Nanobody substitutions against a BrnT family toxin

Target, a bacterial BrnT family toxin: MHWTWDPAKAEANRQKHGVSFPLAALVFEDPLHLSVPDPHLDSDRWRTIGLVGPVHLFVVHTGPEDAAPGEPVGRIISARRATAHERRAYEAGTL

Starting nanobody, numbered sequentially along the chain: EVQLVESGGGLVQPGGSLRLSCAASGFTLGDNDMSWVRQAPGKGLEWVAVIRGKSGTIDYVDSVKGRFTISRDNAKKSLYLQMNSLRAEDTAVYYCARRIYYGSSGYATGYVRGQGTLVTVSS

Co-folded model of the target and the binder:
Amino acid sequence: MHWTWDPAKAEANRQKHGVSFPLAALVFEDPLHLSVPDPHLDSDRWRTIGLVGPVHLFVVHTGPEDAAPGEPVGRIISARRATAHERRAYEAGTL
Amino acid sequence: EVQLVESGGGLVQPGGSLRLSCAASGFTLGDNDMSWVRQAPGKGLEWVAVIRGKSGTIDYVDSVKGRFTISRDNAKKSLYLQMNSLRAEDTAVYYCARRIYYGSSGYATGYVRGQGTLVTVSS
């Protein structure tokens, strides 16, 4: 899968949360990552939690969407470390 | 109702072998991505192995590659983990897990697991 983002938003997110978007994209390599729809008014967003190294990340994104031809494309919107409640949900297997 | 029941754990010496079983009911085993995950004492969950639904594609965490083998028997509704060359760091409660997807979206929103089976590797 292929990830895109707005470079200005990526830099703002890194300054605010200490998480780069290239790092956030690695959450999708966690075979146990979990995704649910974001309750924001724009219903095409998802919330994903996954493990990158020793750290659980919480990522808001769109896609990835299948595109023919080509590989699925997604867009990273924001990323931060997961809260304690979110880590417990990840380990329980229910968001 | 979906149920997963793990068995086959026990006490074993380093270098030994165990075969874990997971009895599955309430769903079609061969159509679902199935995983083994483990939790060592005082540690978080670690996935160990996956066998993907109909494709049958298999993957392992690096620390168990070449030592552990995941398999399934769809007719017996069972998932297995053959564990060879066991090490002290393999000590954990082992769970089998079925991924839950959000509608038809392809996004995994959760997983179901059983109560687990304890594996202790100690000399």
């Amino acid at each position: 899968m292929h990830w895109t983002w707005d470079p200005a938003k990526a830099e703002a997110n890194r300054q605010k949360h200490g998480v780069s978007f290239p790092l956030a994209a690695l959450v999708f390599e966690d075979p146990l990552h979990l995704s649910v729809p974001d309750p924001h008014l724009d219903s095409d967003r998802w919330r994903t939690i996954g493990l990158v190294g020793p750290v659980h990340l919480f990522v808001v994104h769109t896609g990835p969407e299948d595109a023919a031809p080509g590989e699925p494309v997604g867009r990273i919107i924001s990323a931060r470390r997961a809260t304690a409640h979110e880590r417990r949900a990840y380990e329980a297997g229910t968001l | 109702e979906v149920q997963l029941v793990e068995s086959g754990g026990g006490l074993v010496q380093p270098g030994g072998s165990l075969r874990l079983s997971c009895a599955a009911s309430g769903f079609t085993l061969g159509d679902n991505d199935m995983s083994w995950v483990r939790q060592a004492p005082g540690k978080g969950l670690e996935w160990v192995a996956v066998i993907r639904g109909k494709s049958g594609t298999i993957d392992y965490v690096d620390s168990v590659k070449g030592r552990f083998t995941i398999s399934r028997d769809n007719a017996k509704k069972s998932l297995y983990l053959q564990m060879n060359s066991l090490r002290a760091e393999d000590t954990a409660v082992y769970y089998c897990a079925r991924r839950i997807y959000y509608g038809s979206s392809g996004y995994a929103t959760g997983y179901v697991r059983g109560q687990g089976t304890l594996v202790t590797v100690s000399s």

None of these binders was made or tested, so every structure and outcome is a computed prediction.

1. Problem: In the binder's CDR3 loop, Tyr102 rests against target Pro37 and Trp46, while Ala108 and Thr109 hydrogen-bond to the backbone of target Ser35. Do Y102S, A108H and T109H together improve complementarity? Solution: No, predicted binding worsens, and the starting design remains the incumbent, the best so far. No reliable pose emerges. The histidines may crowd the target strand, but the loss of the tyrosine could also matter.

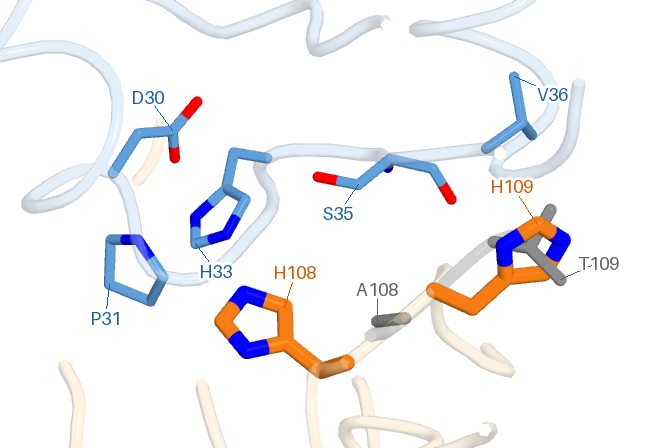
T109H and A108H near target Pro31, His33, Ser35 and Val36, with old side chains gray, new ones orange and target residues blue. The close-ups each come from a single predicted structure, whose polar contacts are dashed; the text follows the consensus of the predictions, so the two can differ.

2. Problem: Binder Arg99 hydrogen-bonds to the backbone of target Pro31 and His33 and leans on Leu32. Binder Ser105 meets target Trp46, and Thr109 bonds to target Ser35. What is the binding outcome of R99V, S105Y and T109L? Solution: A predicted reduction. The variant cannot be placed with confidence. Valine and leucine side chains cannot form hydrogen bonds, a plausible cause, though this step isolates neither.

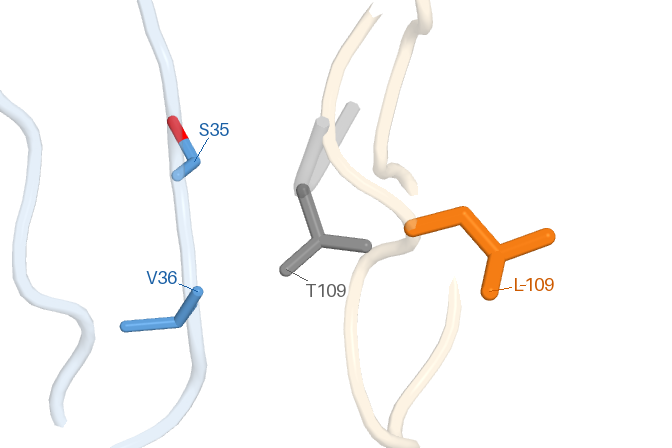
T109L beside target Ser35 and Val36.

3. Problem: In what direction, if any, would R99K alone move binding, given the arginine's contacts with target Pro31, Leu32 and His33? Solution: Upward in the prediction, so R99K is carried forward. Lys99 keeps the backbone hydrogen bonds and lies against target Pro31. Binder Val50 now meets target Pro31, Ala108 meets target Trp46, and Thr109 bonds to the target His33 backbone. Binder Trp47 loses target Leu32, and Tyr102 loses target Pro37 and Trp46. Lysine's smaller charged tip may fit more neatly among the backbone carbonyls.

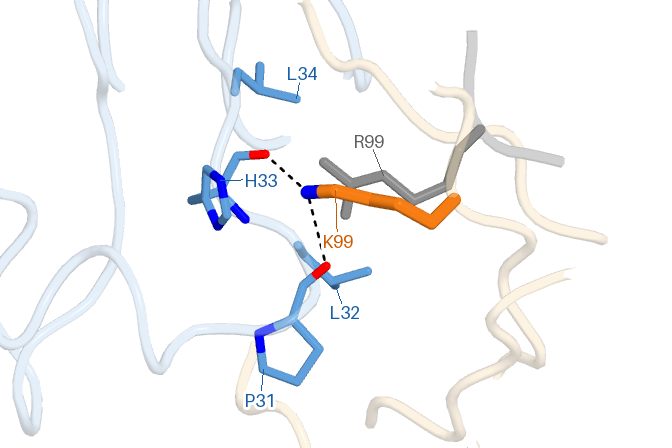
R99K with target Pro31, Leu32, His33 and Leu34.

4. Problem: Binder Tyr107, in CDR3, lies against target Trp46 and Pro64. Is binding preserved, improved or reduced following Y107R? Solution: Predicted binding is greatly reduced, and the incumbent stands. With no dependable pose, the contacts cannot explain why arginine fares badly in this particular design.

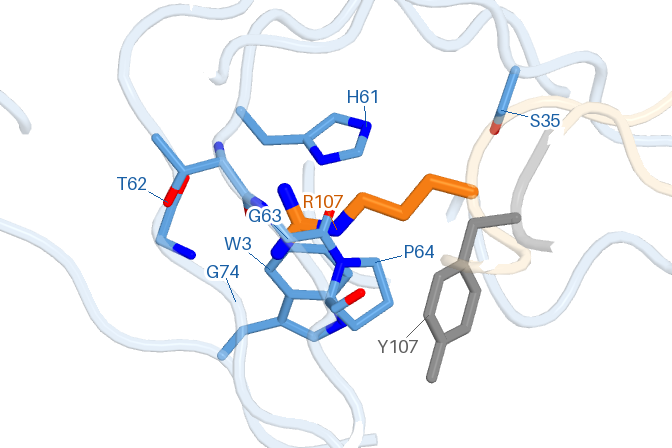
Y107R, overlaid on the earlier design's pose, near target Ser35, Gly63 and Pro64.

5. Problem: Binder Tyr111, late in CDR3, contacts target Leu32, Leu34 and Gly93 and hydrogen-bonds to the backbone of Tyr90, Glu91 and Gly93. Does Y111Q improve complementarity? Solution: No, modelled binding worsens sharply, so tyrosine stays. The variant's placement is uncertain. Glutamine can form hydrogen bonds, but probably cannot cover the leucines as an aromatic ring does.

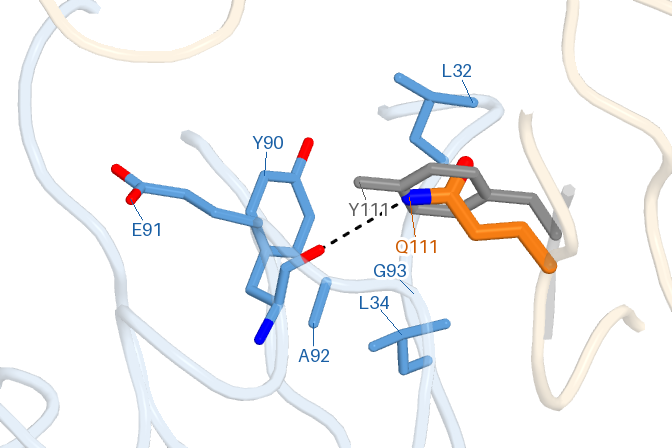
Y111Q among target Leu32, Leu34, Tyr90, Glu91 and Gly93.

6. Problem: The binder's own Ser35, in CDR1, only grazes target Pro31 and Leu32. What is the binding outcome of S35I? Solution: A predicted improvement, and S35I joins R99K in the incumbent. Ile35 settles against both target residues, and binder Trp47 regains target Leu32. A larger, nonpolar side chain probably fills space that serine leaves beside this hydrophobic loop.

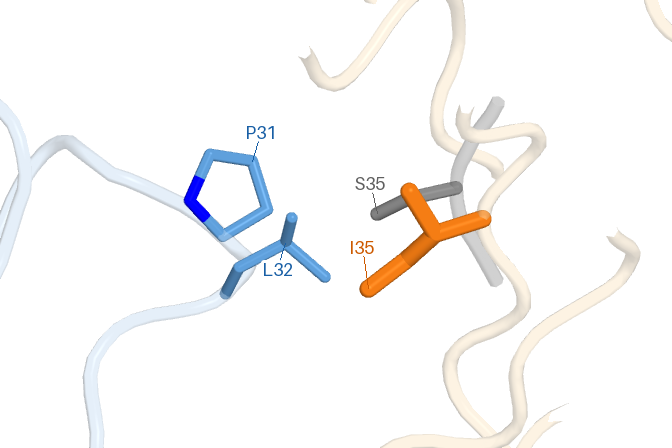
S35I facing target Pro31 and Leu32.

7. Problem: Binder Lys99 bonds to the target backbone at Pro31 and His33, Thr109 does so at His33 and Ser35, and Ser105 brushes target Trp46. In what direction, if any, would K99N, S105M and T109Q move binding? Solution: Steeply downward in the prediction, so none is kept. Asn99 retains the Pro31 bond but loses His33, and Met105 skims target Pro64. Gln109 contacts and hydrogen-bonds to target His33 and keeps its main-chain pairing with Ser35. A poorer side-chain grip on the target backbone may be responsible.

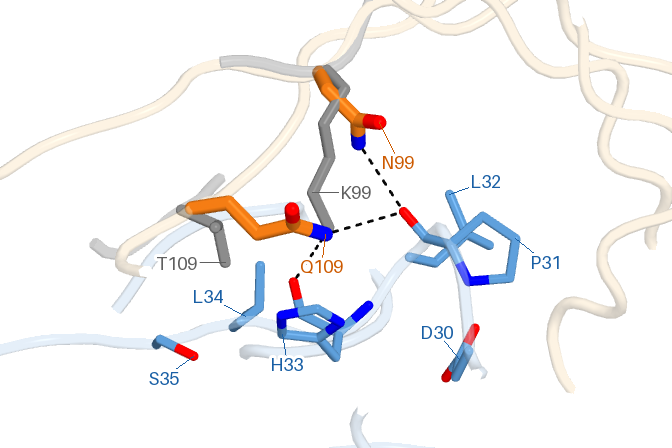
T109Q and K99N along target Asp30 through Ser35.

8. Problem: Is binding preserved, improved or reduced following K99V alone, which replaces the lysine bonded to target Pro31 and His33? Solution: Computed binding is greatly reduced, and Lys99 stays. No convincing pose is found. Valine is short and has no side-chain donor, which suggests that reaching those backbone carbonyls is central to this position.

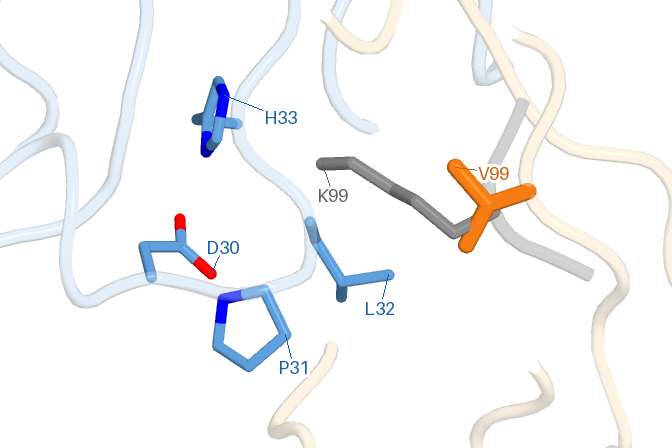
K99V near target Asp30, Pro31, Leu32 and His33.

9. Problem: Binder Thr109 bonds to the backbone of target His33 and Ser35, while Tyr111 spans from target Leu32 and Leu34 to Tyr90, Glu91 and Gly93. Do T109H and Y111F improve complementarity? Solution: No, predicted binding is far worse, and both are dropped. His109 lies against target Ser35, and Phe111 against Leu32 and Gly93. Their main-chain hydrogen bonds survive, but the side-chain bonds and the Leu34 contact disappear. The missing hydroxyl groups are a likely cause, although their shares cannot be separated.

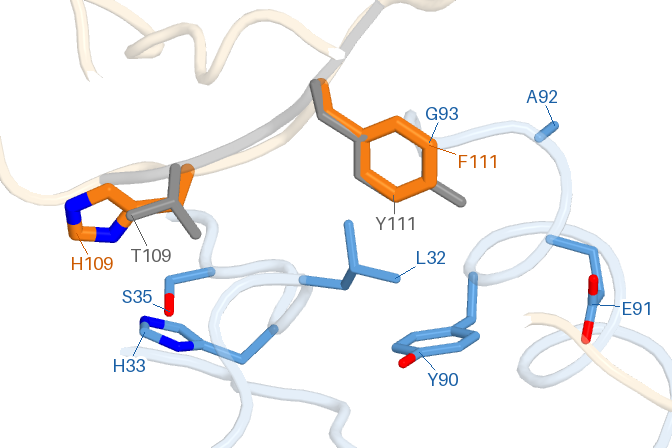
Y111F and T109H with target Leu32, His33, Ser35, Tyr90 and Gly93.

10. Problem: What is the binding outcome of Y111E, at the tyrosine lying over target Leu32, Leu34 and Gly93? Solution: A large predicted reduction, leaving the incumbent in place. There is no trustworthy pose to inspect. Glutamate's negative charge probably suits neither the leucines nor the backbone carbonyls of target Tyr90 and Glu91.

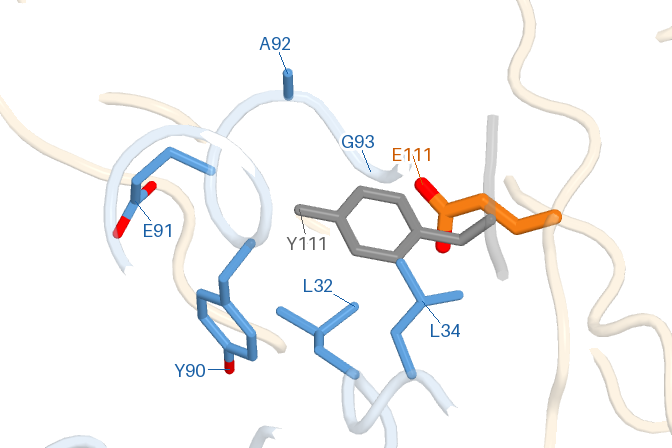
Y111E among target Leu32, Leu34, Tyr90, Glu91 and Gly93.

11. Problem: In the incumbent, binder Ser105 brushes target Trp46, while Tyr107 rests on target Pro64 and hydrogen-bonds to Asp66. In what direction, if any, would S105Y and Y107R move binding? Solution: Upward, as modelled, and both are carried forward. Arg107 lies against target Trp46, while Tyr105 makes no lasting target contact. Arginine can pair favorably with an aromatic ring, yet Y107R fares badly in step 4. The presence of binder Ile35 or Tyr105 may make the difference, but the contacts do not show how.

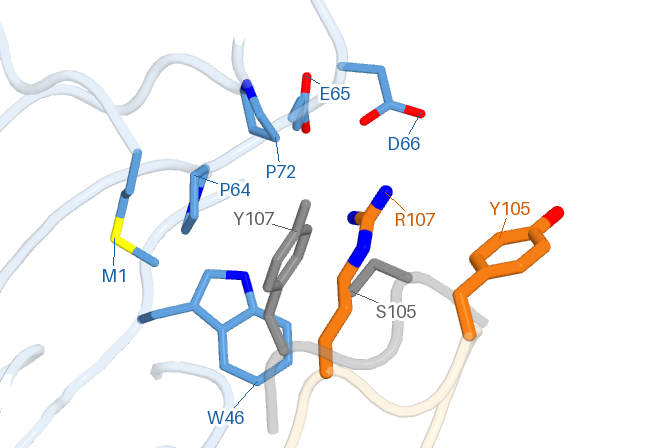
Y107R and S105Y near target Trp46, Pro64 and Asp66.

12. Problem: Binder Ile100 and Tyr105, both in CDR3, have no consistent target partner, and Thr109 bonds to the backbone of target His33 and Ser35. Is binding preserved, improved or reduced following I100Y, Y105S and T109N? Solution: Improved in the prediction, so the incumbent takes all three, restoring Ser105. Tyr100 lightly touches target Gly93 and Thr94, and Ser105 grazes Trp46. Asn109 gives up the His33 bond, keeps those to target Ser35, and nestles against Leu34 and Ser35. That closer fit may help, but no single substitution can take the credit. Arg107 evidently does not need Tyr105 here.

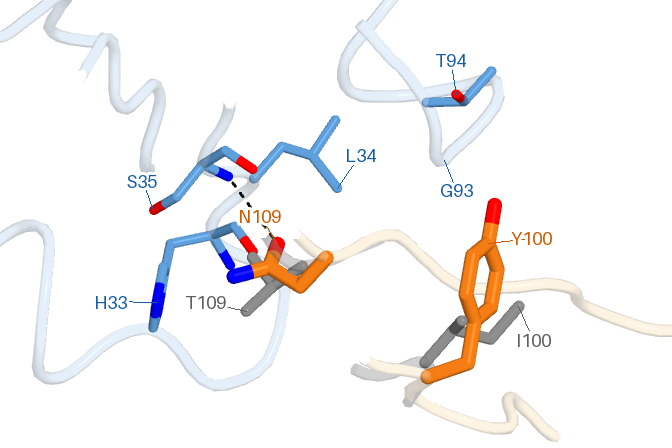
T109N and I100Y with target His33, Leu34, Ser35, Gly93 and Thr94.

13. Problem: Binder Lys99 bonds to target Pro31 and His33, and Tyr100 skims target Gly93 and Thr94. Binder Arg107 lies on target Trp46 and bonds to the Pro64 backbone. Do K99A, Y100L and R107K improve complementarity? Solution: No, predicted binding worsens greatly, and none is kept. The pose is unresolved. Losing Lys99 could be enough, judging from step 8, so this says little about the other substitutions.

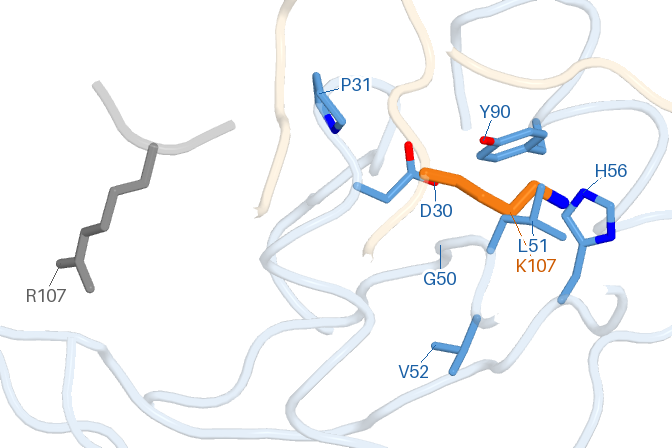
R107K, overlaid on the earlier design's pose, with target Asp30, Pro31, Leu51 and Tyr90.

14. Problem: Binder Lys99 holds the target backbone at Pro31 and His33, while Tyr111 covers target Leu32 and Leu34 and bonds to Tyr90 and Gly93. What is the binding outcome of K99A with Y111V? Solution: A large computed reduction, and the incumbent stands. No reliable complex emerges. Both replacements are short and nonpolar, and presumably cannot supply the reach or hydrogen bonding of the originals.

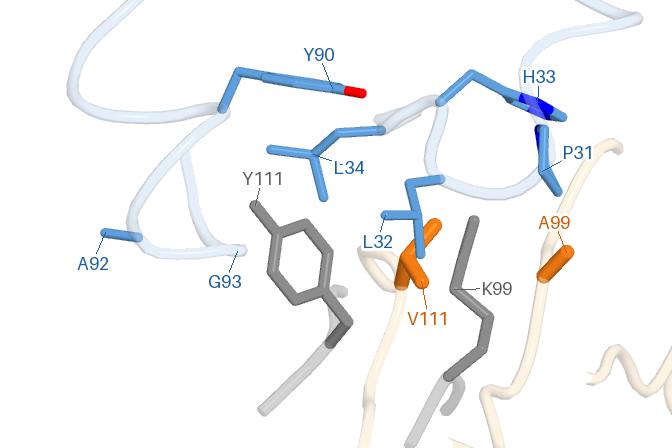
Y111V and K99A near target Pro31, Leu32, His33, Tyr90 and Gly93.

15. Problem: Binder Ala108 sits against target Trp46. In what direction, if any, would A108S move binding? Solution: In no clear direction; predicted binding stays about the same, and Ala108 is retained. Ser108 makes glancing contact with target Ser35, Val36, Pro37 and Trp46. Serine seems small enough to fit, but its hydroxyl gains no evident bond to the target.

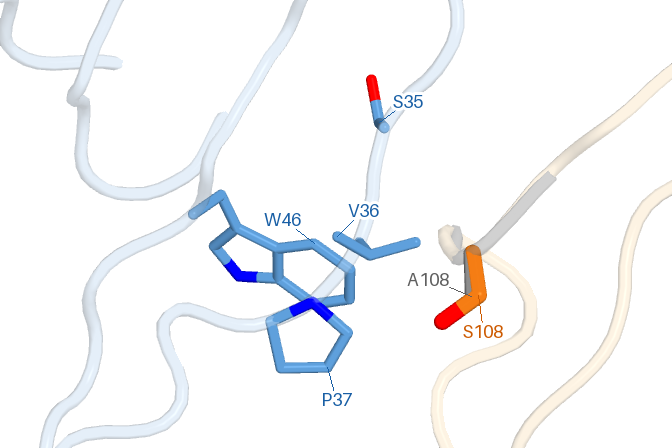
A108S beside target Ser35, Val36, Pro37 and Trp46.

16. Problem: Binder Asn109 fits against target Leu34 and bonds to Ser35, while neighboring Gly110 just reaches target Leu34 and Gly93. Is binding preserved, improved or reduced following N109R and G110D? Solution: Sharply reduced in the prediction, so neither is kept. The variant has no well-defined placement. Larger, charged side chains may crowd the strand pairing, and replacing glycine may also restrict the loop's shape.

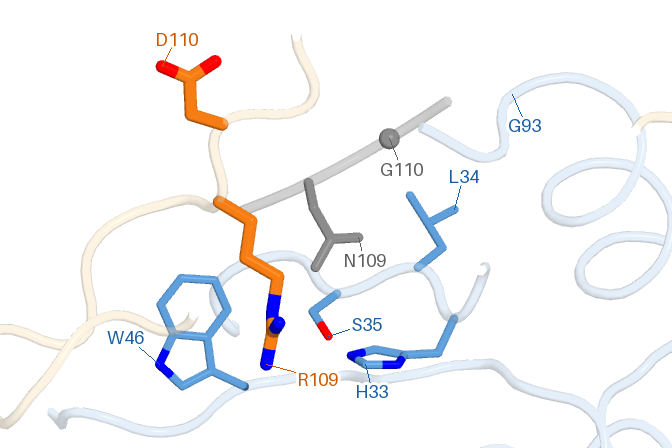
N109R and G110D near target Leu34, Ser35, Trp46 and Gly93.

17. Problem: Binder Ile35 contacts target Pro31 and Leu32, and Arg107 engages target Trp46 and the Pro64 backbone. Do I35F and R107N improve complementarity? Solution: No, modelled binding worsens, and the incumbent stays. Phe35 keeps isoleucine's partners, and Asn107 still meets Trp46 but lacks the Pro64 bond. Binder Val50 loses target Pro31, while Leu45 gains a backbone hydrogen bond to target Glu91. Phenylalanine may be too bulky, asparagine too short, or both.

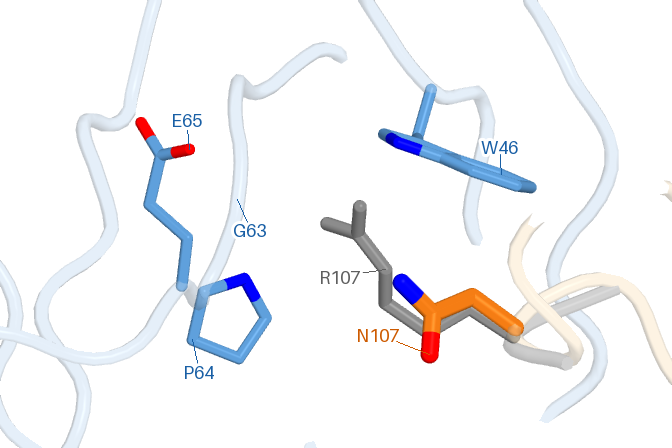
R107N with target Trp46, Gly63, Pro64 and Glu65.

18. Problem: What is the binding outcome of N109F alone, at the asparagine that contacts target Leu34 and bonds to the Ser35 backbone? Solution: A large predicted reduction, so Asn109 remains. Phe109 keeps only the main-chain pairing with target Ser35, although binder Leu45 gains a backbone bond to target Glu91. The site appears to favor a compact polar side chain that can itself bond to the strand.

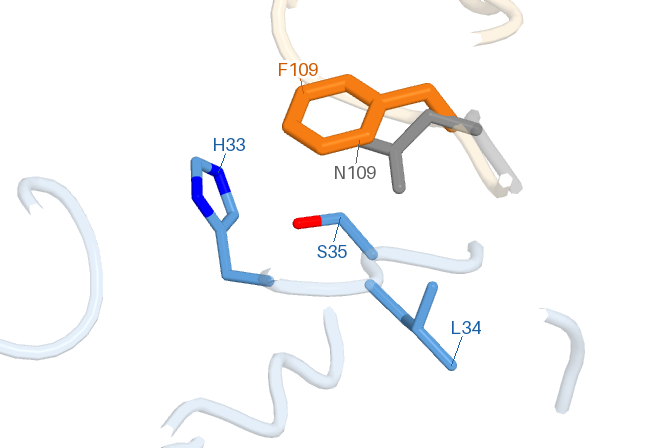
N109F beside target His33, Leu34 and Ser35.

19. Problem: Binder Lys99 bonds to target Pro31 and His33, Ala108 meets target Trp46, and Tyr111 bridges target Leu32, Leu34, Tyr90 and Gly93. In what direction, if any, would K99V, A108Y and Y111T move binding? Solution: Far downward, as computed, and none is kept. No credible pose results. Replacing Lys99 or Tyr111 is already costly in steps 5, 8 and 10, so the effect of Tyr108 remains unknown.

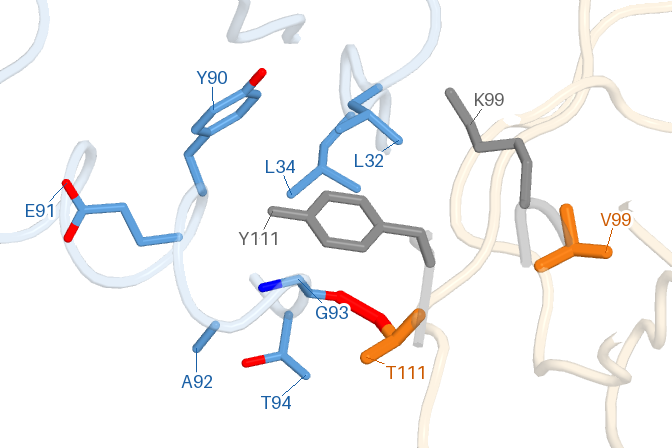
Y111T and K99V with target Leu32, Leu34, Tyr90, Glu91 and Gly93.

The best design overall is the incumbent from step 12: EVQLVESGGGLVQPGGSLRLSCAASGFTLGDNDMIWVRQAPGKGLEWVAVIRGKSGTIDYVDSVKGRFTISRDNAKKSLYLQMNSLRAEDTAVYYCARKYYYGSSGRANGYVRGQGTLVTVSS

It carries S35I, R99K, I100Y, Y107R and T109N. Its interface is modelled with confidence, and it is predicted to bind far better than the starting nanobody.

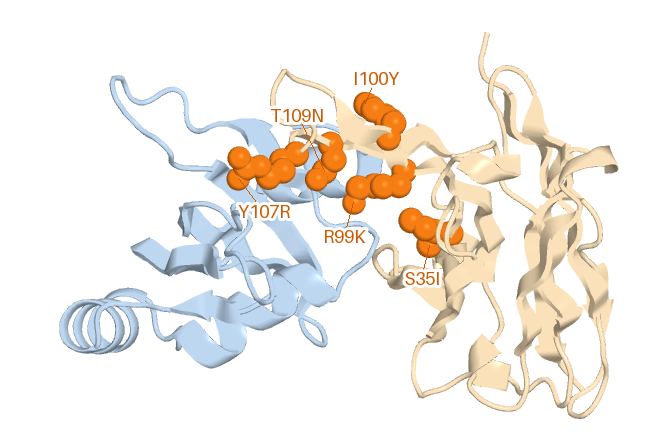
The whole final complex, with the target pale blue, the binder pale orange and the side chains that differ from the start as orange spheres.

The predictions favor a binder that hydrogen-bonds to the target backbone from Pro31 to Ser35 while covering the nonpolar side chains there. Binder positions 99, 109 and 111 carry much of this interface. Position 99 calls for a long, positively charged donor, with lysine ahead of arginine. Position 109 suits a compact polar residue, asparagine or threonine. Position 111 favors tyrosine, whose ring covers target Leu32 and Leu34 while its hydroxyl can reach the backbone at Tyr90.

Around this core, the predictions favor isoleucine at binder position 35, which joins binder Val37, Trp47 and Val50 around target Pro31 and Leu32. Beside target Trp46, alanine and serine serve about equally at binder position 108. Arginine at 107 suits some sequence backgrounds but not others, and the separate value of Tyr100 is unresolved.

The substitutions to avoid, by these predictions, are short side chains at 99, bulky or long ones at 109, and replacements for Tyr111. Phe35, Asn107 and Asp110 in the binder also deserve caution, though each appears only alongside another substitution.